The surface covered by this nanobody had two parts: a helical stretch, where hydrophobic side chains lay among charged and polar ones, and a neighboring strand with backbone available for hydrogen bonding. It belonged to an antibiotic biosynthesis monooxygenase from Bacillota.

Here was the target: MIKVVAKAKLKPGIAVEDYLVQARELVAETRKEEGCITYALHQDINDPSVVTMLEEWVDEEALNRHGQAEHVKRIVPGLKELRESSEINIYKEVE

And here was the starting nanobody: QVQLQESGGGLVQAGGSLRLSCTTSGFTHRFYIDSWFRQAPGEEREFVGAIRSLYDDTDYADSVKGRFTISRDNAKNTFYLQMNSLKTEDTAVYYCAKPLTLRLKLRPEDVDYWGQGTQVTVSS

Predicted starting complex, target first:
Amino acid sequence: MIKVVAKAKLKPGIAVEDYLVQARELVAETRKEEGCITYALHQDINDPSVVTMLEEWVDEEALNRHGQAEHVKRIVPGLKELRESSEINIYKEVE
Amino acid sequence: QVQLQESGGGLVQAGGSLRLSCTTSGFTHRFYIDSWFRQAPGEEREFVGAIRSLYDDTDYADSVKGRFTISRDNAKNTFYLQMNSLKTEDTAVYYCAKPLTLRLKLRPEDVDYWGQGTQVTVSS
Repeated sequence: MIKVVAKAKLKPGIAVEDYLVQARELVAETRKEEGCITYALHQDINDPSVVTMLEEWVDEEALNRHGQAEHVKRIVPGLKELRESSEINIYKEVE
Repeated sequence: QVQLQESGGGLVQAGGSLRLSCTTSGFTHRFYIDSWFRQAPGEEREFVGAIRSLYDDTDYADSVKGRFTISRDNAKNTFYLQMNSLKTEDTAVYYCAKPLTLRLKLRPEDVDYWGQGTQVTVSS
């Protein structure tokens, strides 16, 4: 099982709702993917311009397929234009 | 051990094109960033562009947007910088670079592995 923390800082002046509208479609389509366990958008409780996708995938191959999915290729470019920065951290559980 | 080696640098006329290559070895992560930096004489290293393997999404410095494109050939463990419409201000030593982080907007201090550099000289 792979856990993903995909953090983004939105550009100054971006209305967070403009980002959320596009991101909700990404969430809905991603949750249909084989191997997606959890895919949920979160907002930093102190900085409303910081949004984070918290994700769980069955394995690395499921995450790799997600990166090539039609809905990702269609939606993510528009989200990228609203971001000032983006960082992704990928974790495996330590037993 | 991770090694990066640039090639393809040289002298080119303004308005021309050049393609740089970076051959990698010892890097085995499935999710990664391939990036390019450059350093003009007397300047600090500056970010040129990056591509993230997860989404194939990219970021480029404003000074090169629309002229430079990063691509990769995983079968050859090689990534590229295609430079079109070159200007004299593009003259620099170009470095391929790989961070361990998956952040597209990179600073030199974010980089974990550097190549040795290849000179690009754009003449008027």

Every structure and effect described here was predicted, and none was measured. Each variant was built on the baseline, the best design up to that point, and compared with it.

We began with serine in place of the binder's Tyr55, in CDR2, which seemed to hurt predicted binding badly. The tyrosine had rested against target His66, Gly67, Val72 and Ile88, and with serine no reliable complex emerged. Presumably so small a side chain could not span helix and strand.

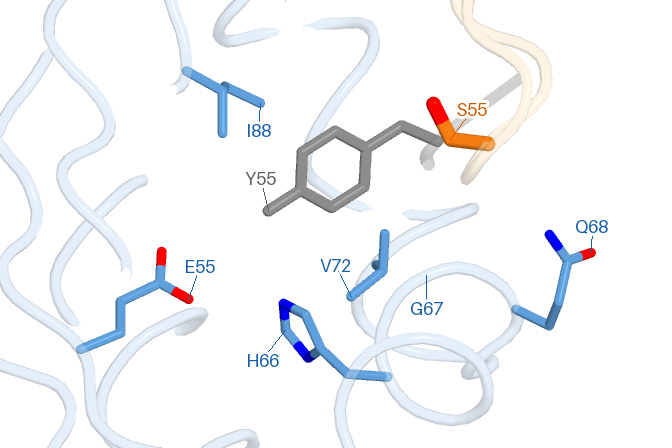
Serine (orange) in place of Tyr55 (gray), overlaid on the earlier pose, with target Glu55, His66, Gly67, Gln68, Val72 and Ile88 in blue. The close-ups each come from a single predicted structure, whose polar contacts are dashed; only those that persist from model to model count as bonds in the text.

With alanine in place of Pro99 and serine in place of Leu104, both in CDR3, modelled engagement likely intensified. Position 99 made no lasting contact either way. Leucine had only grazed target Ser86, whereas serine hydrogen-bonded to that residue's backbone through both its own backbone and its hydroxyl. Binder Leu102 also gained a backbone bond to target Ile88, suggesting that the loop now paired with the strand, although CDR2 lost some packing. Both substitutions entered the baseline.

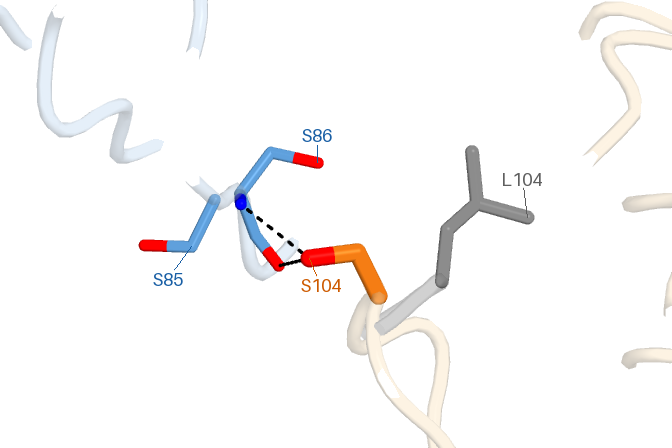
Serine in place of Leu104, beside target Ser85 and Ser86.

Glutamate in place of Phe31, in CDR1, made predicted binding far weaker. The ring had nestled among target Glu60, Leu63, Asn64 and Ile90, and the variant could not be placed with confidence. A carboxylate probably suited neither the hydrophobic neighbors nor the acidic one.

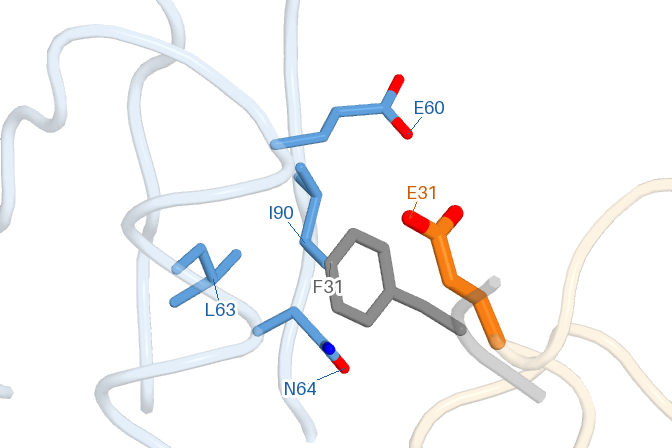
Glutamate in place of Phe31, overlaid on the earlier pose near target Glu60, Leu63, Asn64 and Ile90.

Given glutamine in place of Asp56 and arginine in place of Thr101, the nanobody was expected to bind more tightly. Glutamine packed against and hydrogen-bonded to target Gln68, which aspartate had hardly reached. Arginine formed a salt bridge with target Glu87, where threonine had lacked a regular partner. Elsewhere, binder Asp57 gained a bridge to target Lys80, and binder Arg52 lost a hydrogen bond. Longer reach may have helped at either position, and both substitutions were kept.

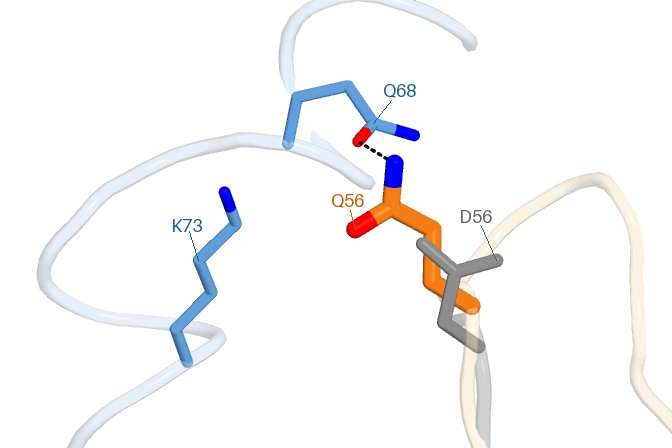
Glutamine in place of Asp56, with target Gln68 and Lys73.

Histidine in place of Arg103, with aspartate in place of Ser104, appeared to hurt greatly in the prediction. Histidine still touched target Glu87 and aspartate kept the bonds to target Ser86, but binder Arg101 lost its salt bridge. Making the loop more negative beside an acidic strand may have been the cost.

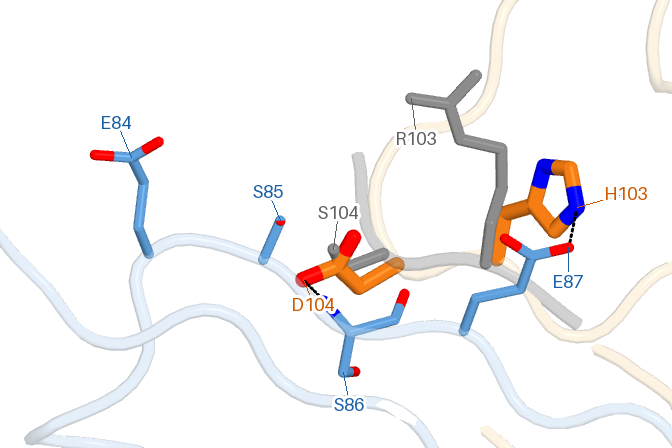
Histidine in place of Arg103 and aspartate in place of Ser104, along target Glu84 through Glu87.

With aspartate in place of Arg30 and phenylalanine in place of Arg101, computed engagement likely faded sharply. The first arginine had contacted target Glu60 and Asn64, the second target Glu87. No trustworthy pose remained, plausibly because two acidic patches had lost their positive partners.

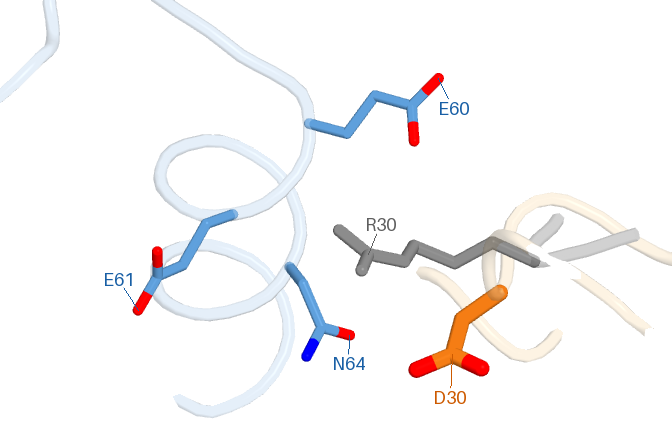
Aspartate in place of Arg30, near target Glu60, Glu61 and Asn64.

Phenylalanine in place of Leu102, with threonine in place of Ser104, made modelled binding much weaker. The hydrogen bonds to the strand survived, but the ring missed target Ile90, which leucine had covered, and binder Arg101 lost its bridge. Backbone pairing alone was apparently not enough.

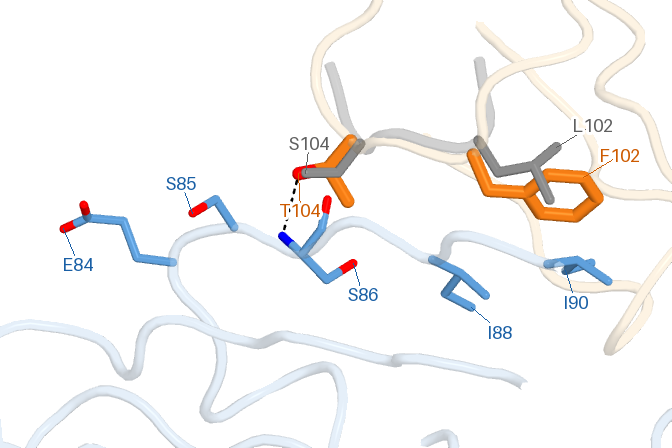
Phenylalanine in place of Leu102 and threonine in place of Ser104, with target Ser86, Ile88 and Ile90.

Once it carried threonine in place of Ser53 and asparagine in place of Ser104, the nanobody was predicted to bind more loosely. Position 53 still only brushed target Gln68, while asparagine kept the strand bonds and added packing against target Ser85. These contacts did not explain the decline.

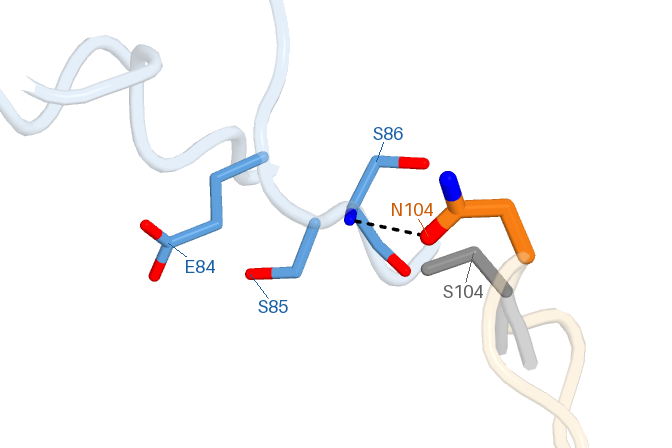
Asparagine in place of Ser104, beside target Glu84, Ser85 and Ser86.

Leucine in place of Phe31, with phenylalanine in place of Tyr55, seemed to do great harm to computed binding. Position 55 kept its packing partners, but leucine held only target Ile90, giving up Glu60, Leu63 and Asn64. Binder Leu102 also slipped off target Ile90. That pointed toward position 31, though the missing tyrosine hydroxyl could also have mattered.

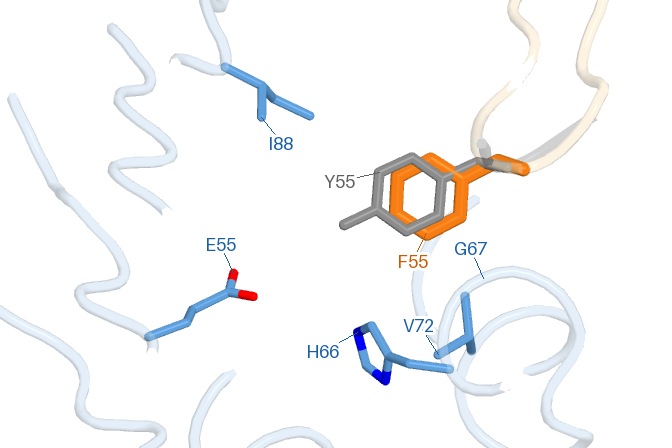
Phenylalanine in place of Tyr55, with target Gly67, Val72 and Ile88.

With aspartate in place of Leu54 and leucine in place of Tyr55, predicted engagement likely fell steeply. Position 54 lost its packing against target Leu63 and its backbone bond to target Gln68. Position 55 kept target Gly67 but no longer reached Val72 or Ile88. Together, they probably left too much hydrophobic surface uncovered.

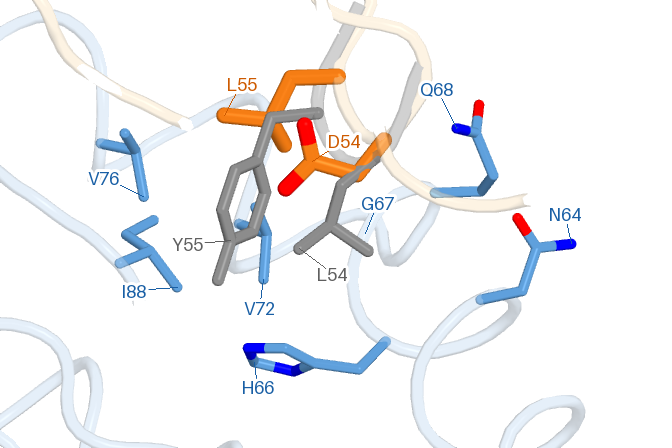
Aspartate in place of Leu54 and leucine in place of Tyr55, near target Gly67, Gln68, Val72 and Ile88.

Asparagine in place of Lys105, in CDR3, made predicted binding stronger. Lysine had skimmed target Glu84, and asparagine skimmed both Glu84 and Ser85, so the contacts offered no clear reason. The substitution joined the baseline.

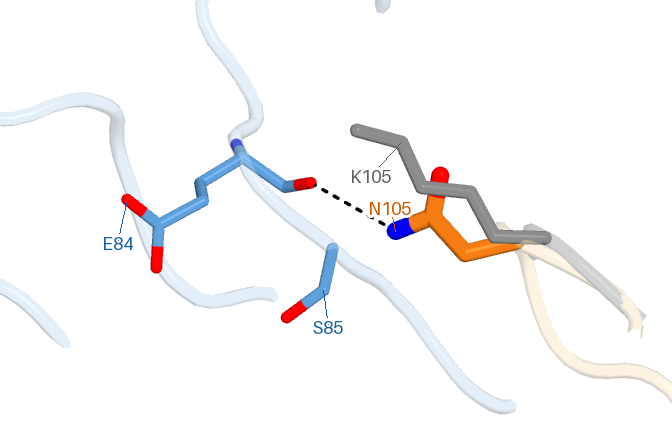
Asparagine in place of Lys105, beside target Glu84 and Ser85.

Given leucine in place of His29 and aspartate in place of Arg52, the nanobody was expected to bind about as before. Position 29 had no consistent contact in either form. Aspartate removed a positive charge from beside target Arg83, but the binder lost its bridge to target Lys80 and some packing against target Ile90. Perhaps these effects cancelled, and the baseline stood.

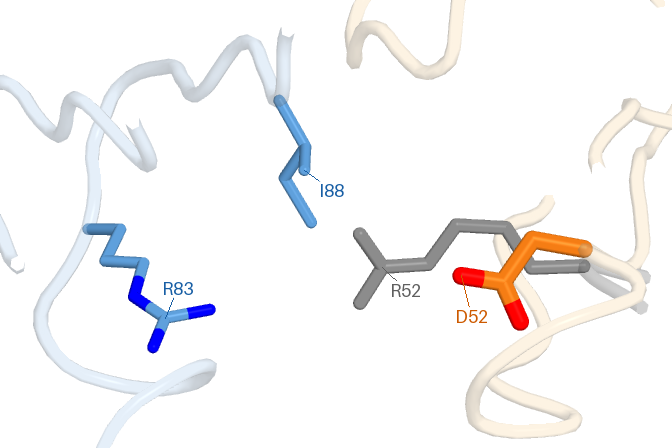
Aspartate in place of Arg52, with target Arg83 and Ile88.

Isoleucine in place of Asn105 seemed to hurt modelled binding. Both residues touched target Glu84 and Ser85 only lightly. Binder Arg101 lost packing against target Glu87, but other contacts appeared, leaving the cause unclear.

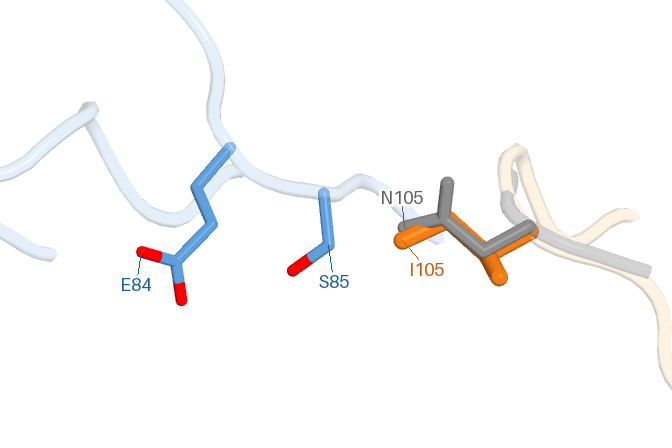
Isoleucine in place of Asn105, beside target Glu84 and Ser85.

With aspartate in place of Arg52 on its own, computed engagement likely remained steady. The close approach to target Arg83 disappeared again, as did binder Leu102's contact with target Ile90. Relieving that apparent repulsion brought no net benefit, so arginine stayed.

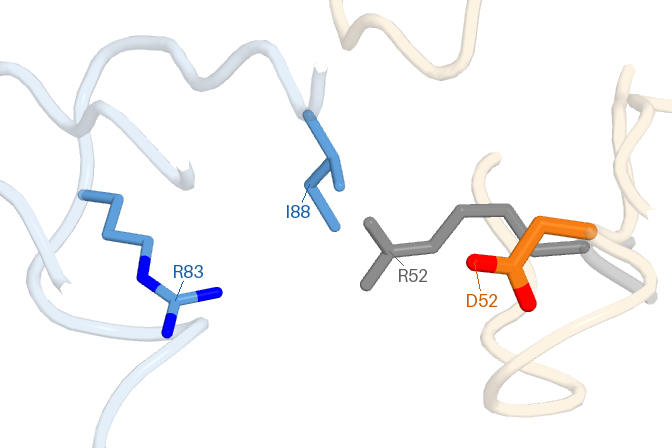
Aspartate alone in place of Arg52, with target Arg83 and Ile88.

Isoleucine in place of Leu54, with arginine in place of Ser104, made predicted binding far weaker. Isoleucine still met target Leu63 but lost the backbone bond to target Gln68. Arginine traded serine's side-chain bond to target Ser86 for one to the backbone of target Lys80, bringing two positive charges together. Either substitution could have been responsible.

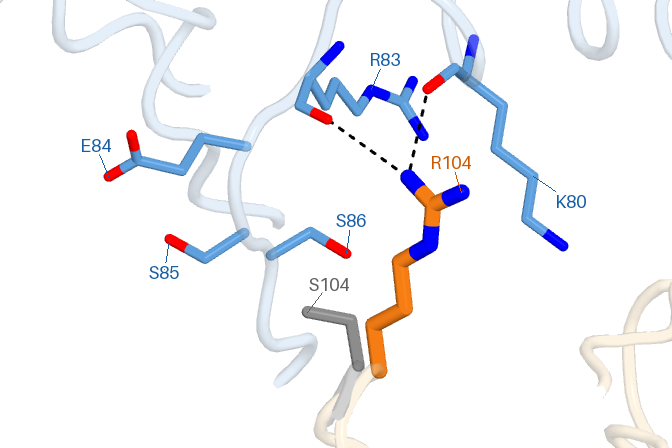
Arginine in place of Ser104, near target Lys80, Arg83 and Ser86.

Once it had tyrosine in place of Phe31 and lysine in place of Leu102, the nanobody was expected to bind much more loosely. Both original residues had leaned on target Ile90, and no convincing arrangement was found without them. That hydrophobic patch may have tolerated the hydroxyl, the charge or both poorly.

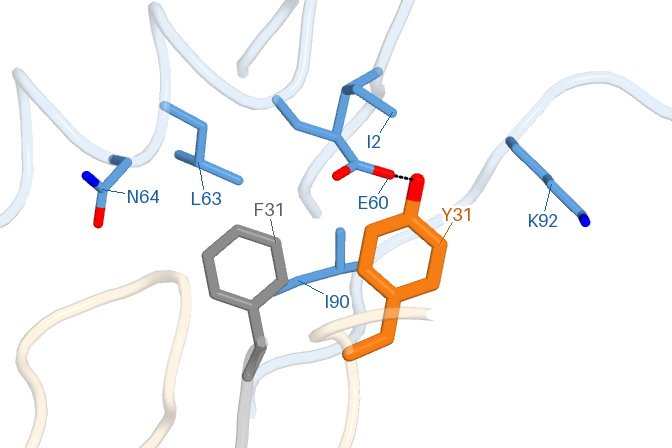
Tyrosine in place of Phe31, near target Glu60, Leu63, Asn64 and Ile90.

Lysine in place of Ser104 appeared to hurt predicted binding. The backbone pairing with target Ser86 persisted, and lysine reached the backbone of target Arg83, but the hydroxyl's bond and the packing against target Ser85 were gone. Serine's compact fit was probably worth more than the longer reach.

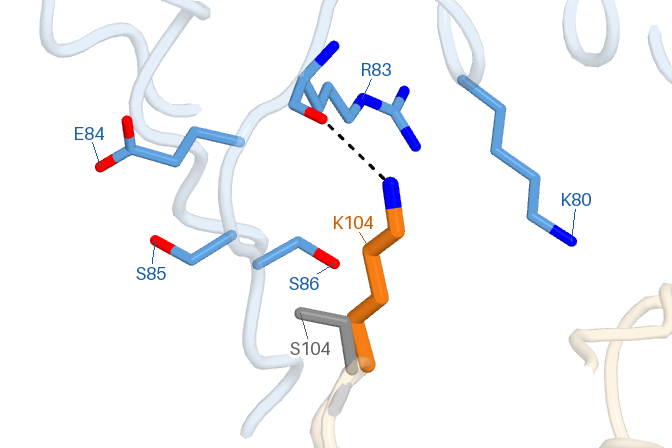
Lysine in place of Ser104, near target Arg83, Ser85 and Ser86.

The best design overall therefore carried Gln56, Ala99, Arg101, Ser104 and Asn105. It ranked far above the start, with a confidently predicted interface.

Its sequence was: QVQLQESGGGLVQAGGSLRLSCTTSGFTHRFYIDSWFRQAPGEEREFVGAIRSLYQDTDYADSVKGRFTISRDNAKNTFYLQMNSLKTEDTAVYYCAKALRLRSNLRPEDVDYWGQGTQVTVSS

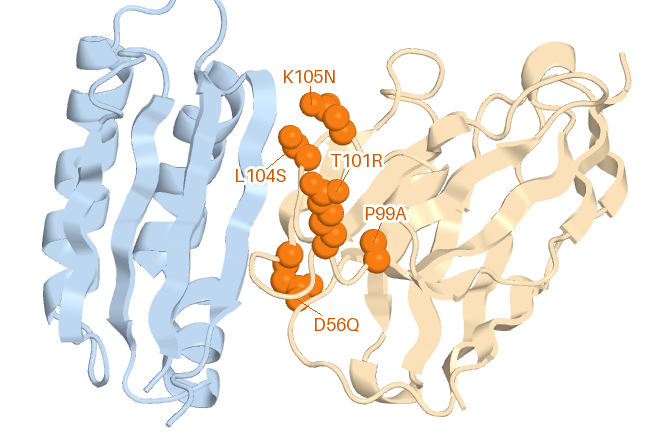
The final complex, with the target pale blue, the binder pale orange and side chains that differ from the start as orange spheres.

So what did this target want? On the helical side, the predictions favored aromatic rings at binder positions 31 and 55, specifically phenylalanine and tyrosine, with Leu54 against target Leu63. Along the strand, they favored backbone pairing through binder Leu102, whose side chain covered target Ile88 and Ile90, and through a small, hydrogen-bonding serine at 104. Around that core, the preferred designs had arginines at 30, 101 and 103 facing target glutamates, glutamine at 56 and asparagine at 105, although several of these were only tested in pairs. The predictions argued against shrinking the aromatic rings, putting charge on the hydrophobic patch, enlarging residue 104, or stripping away the arginines that faced the target's acids.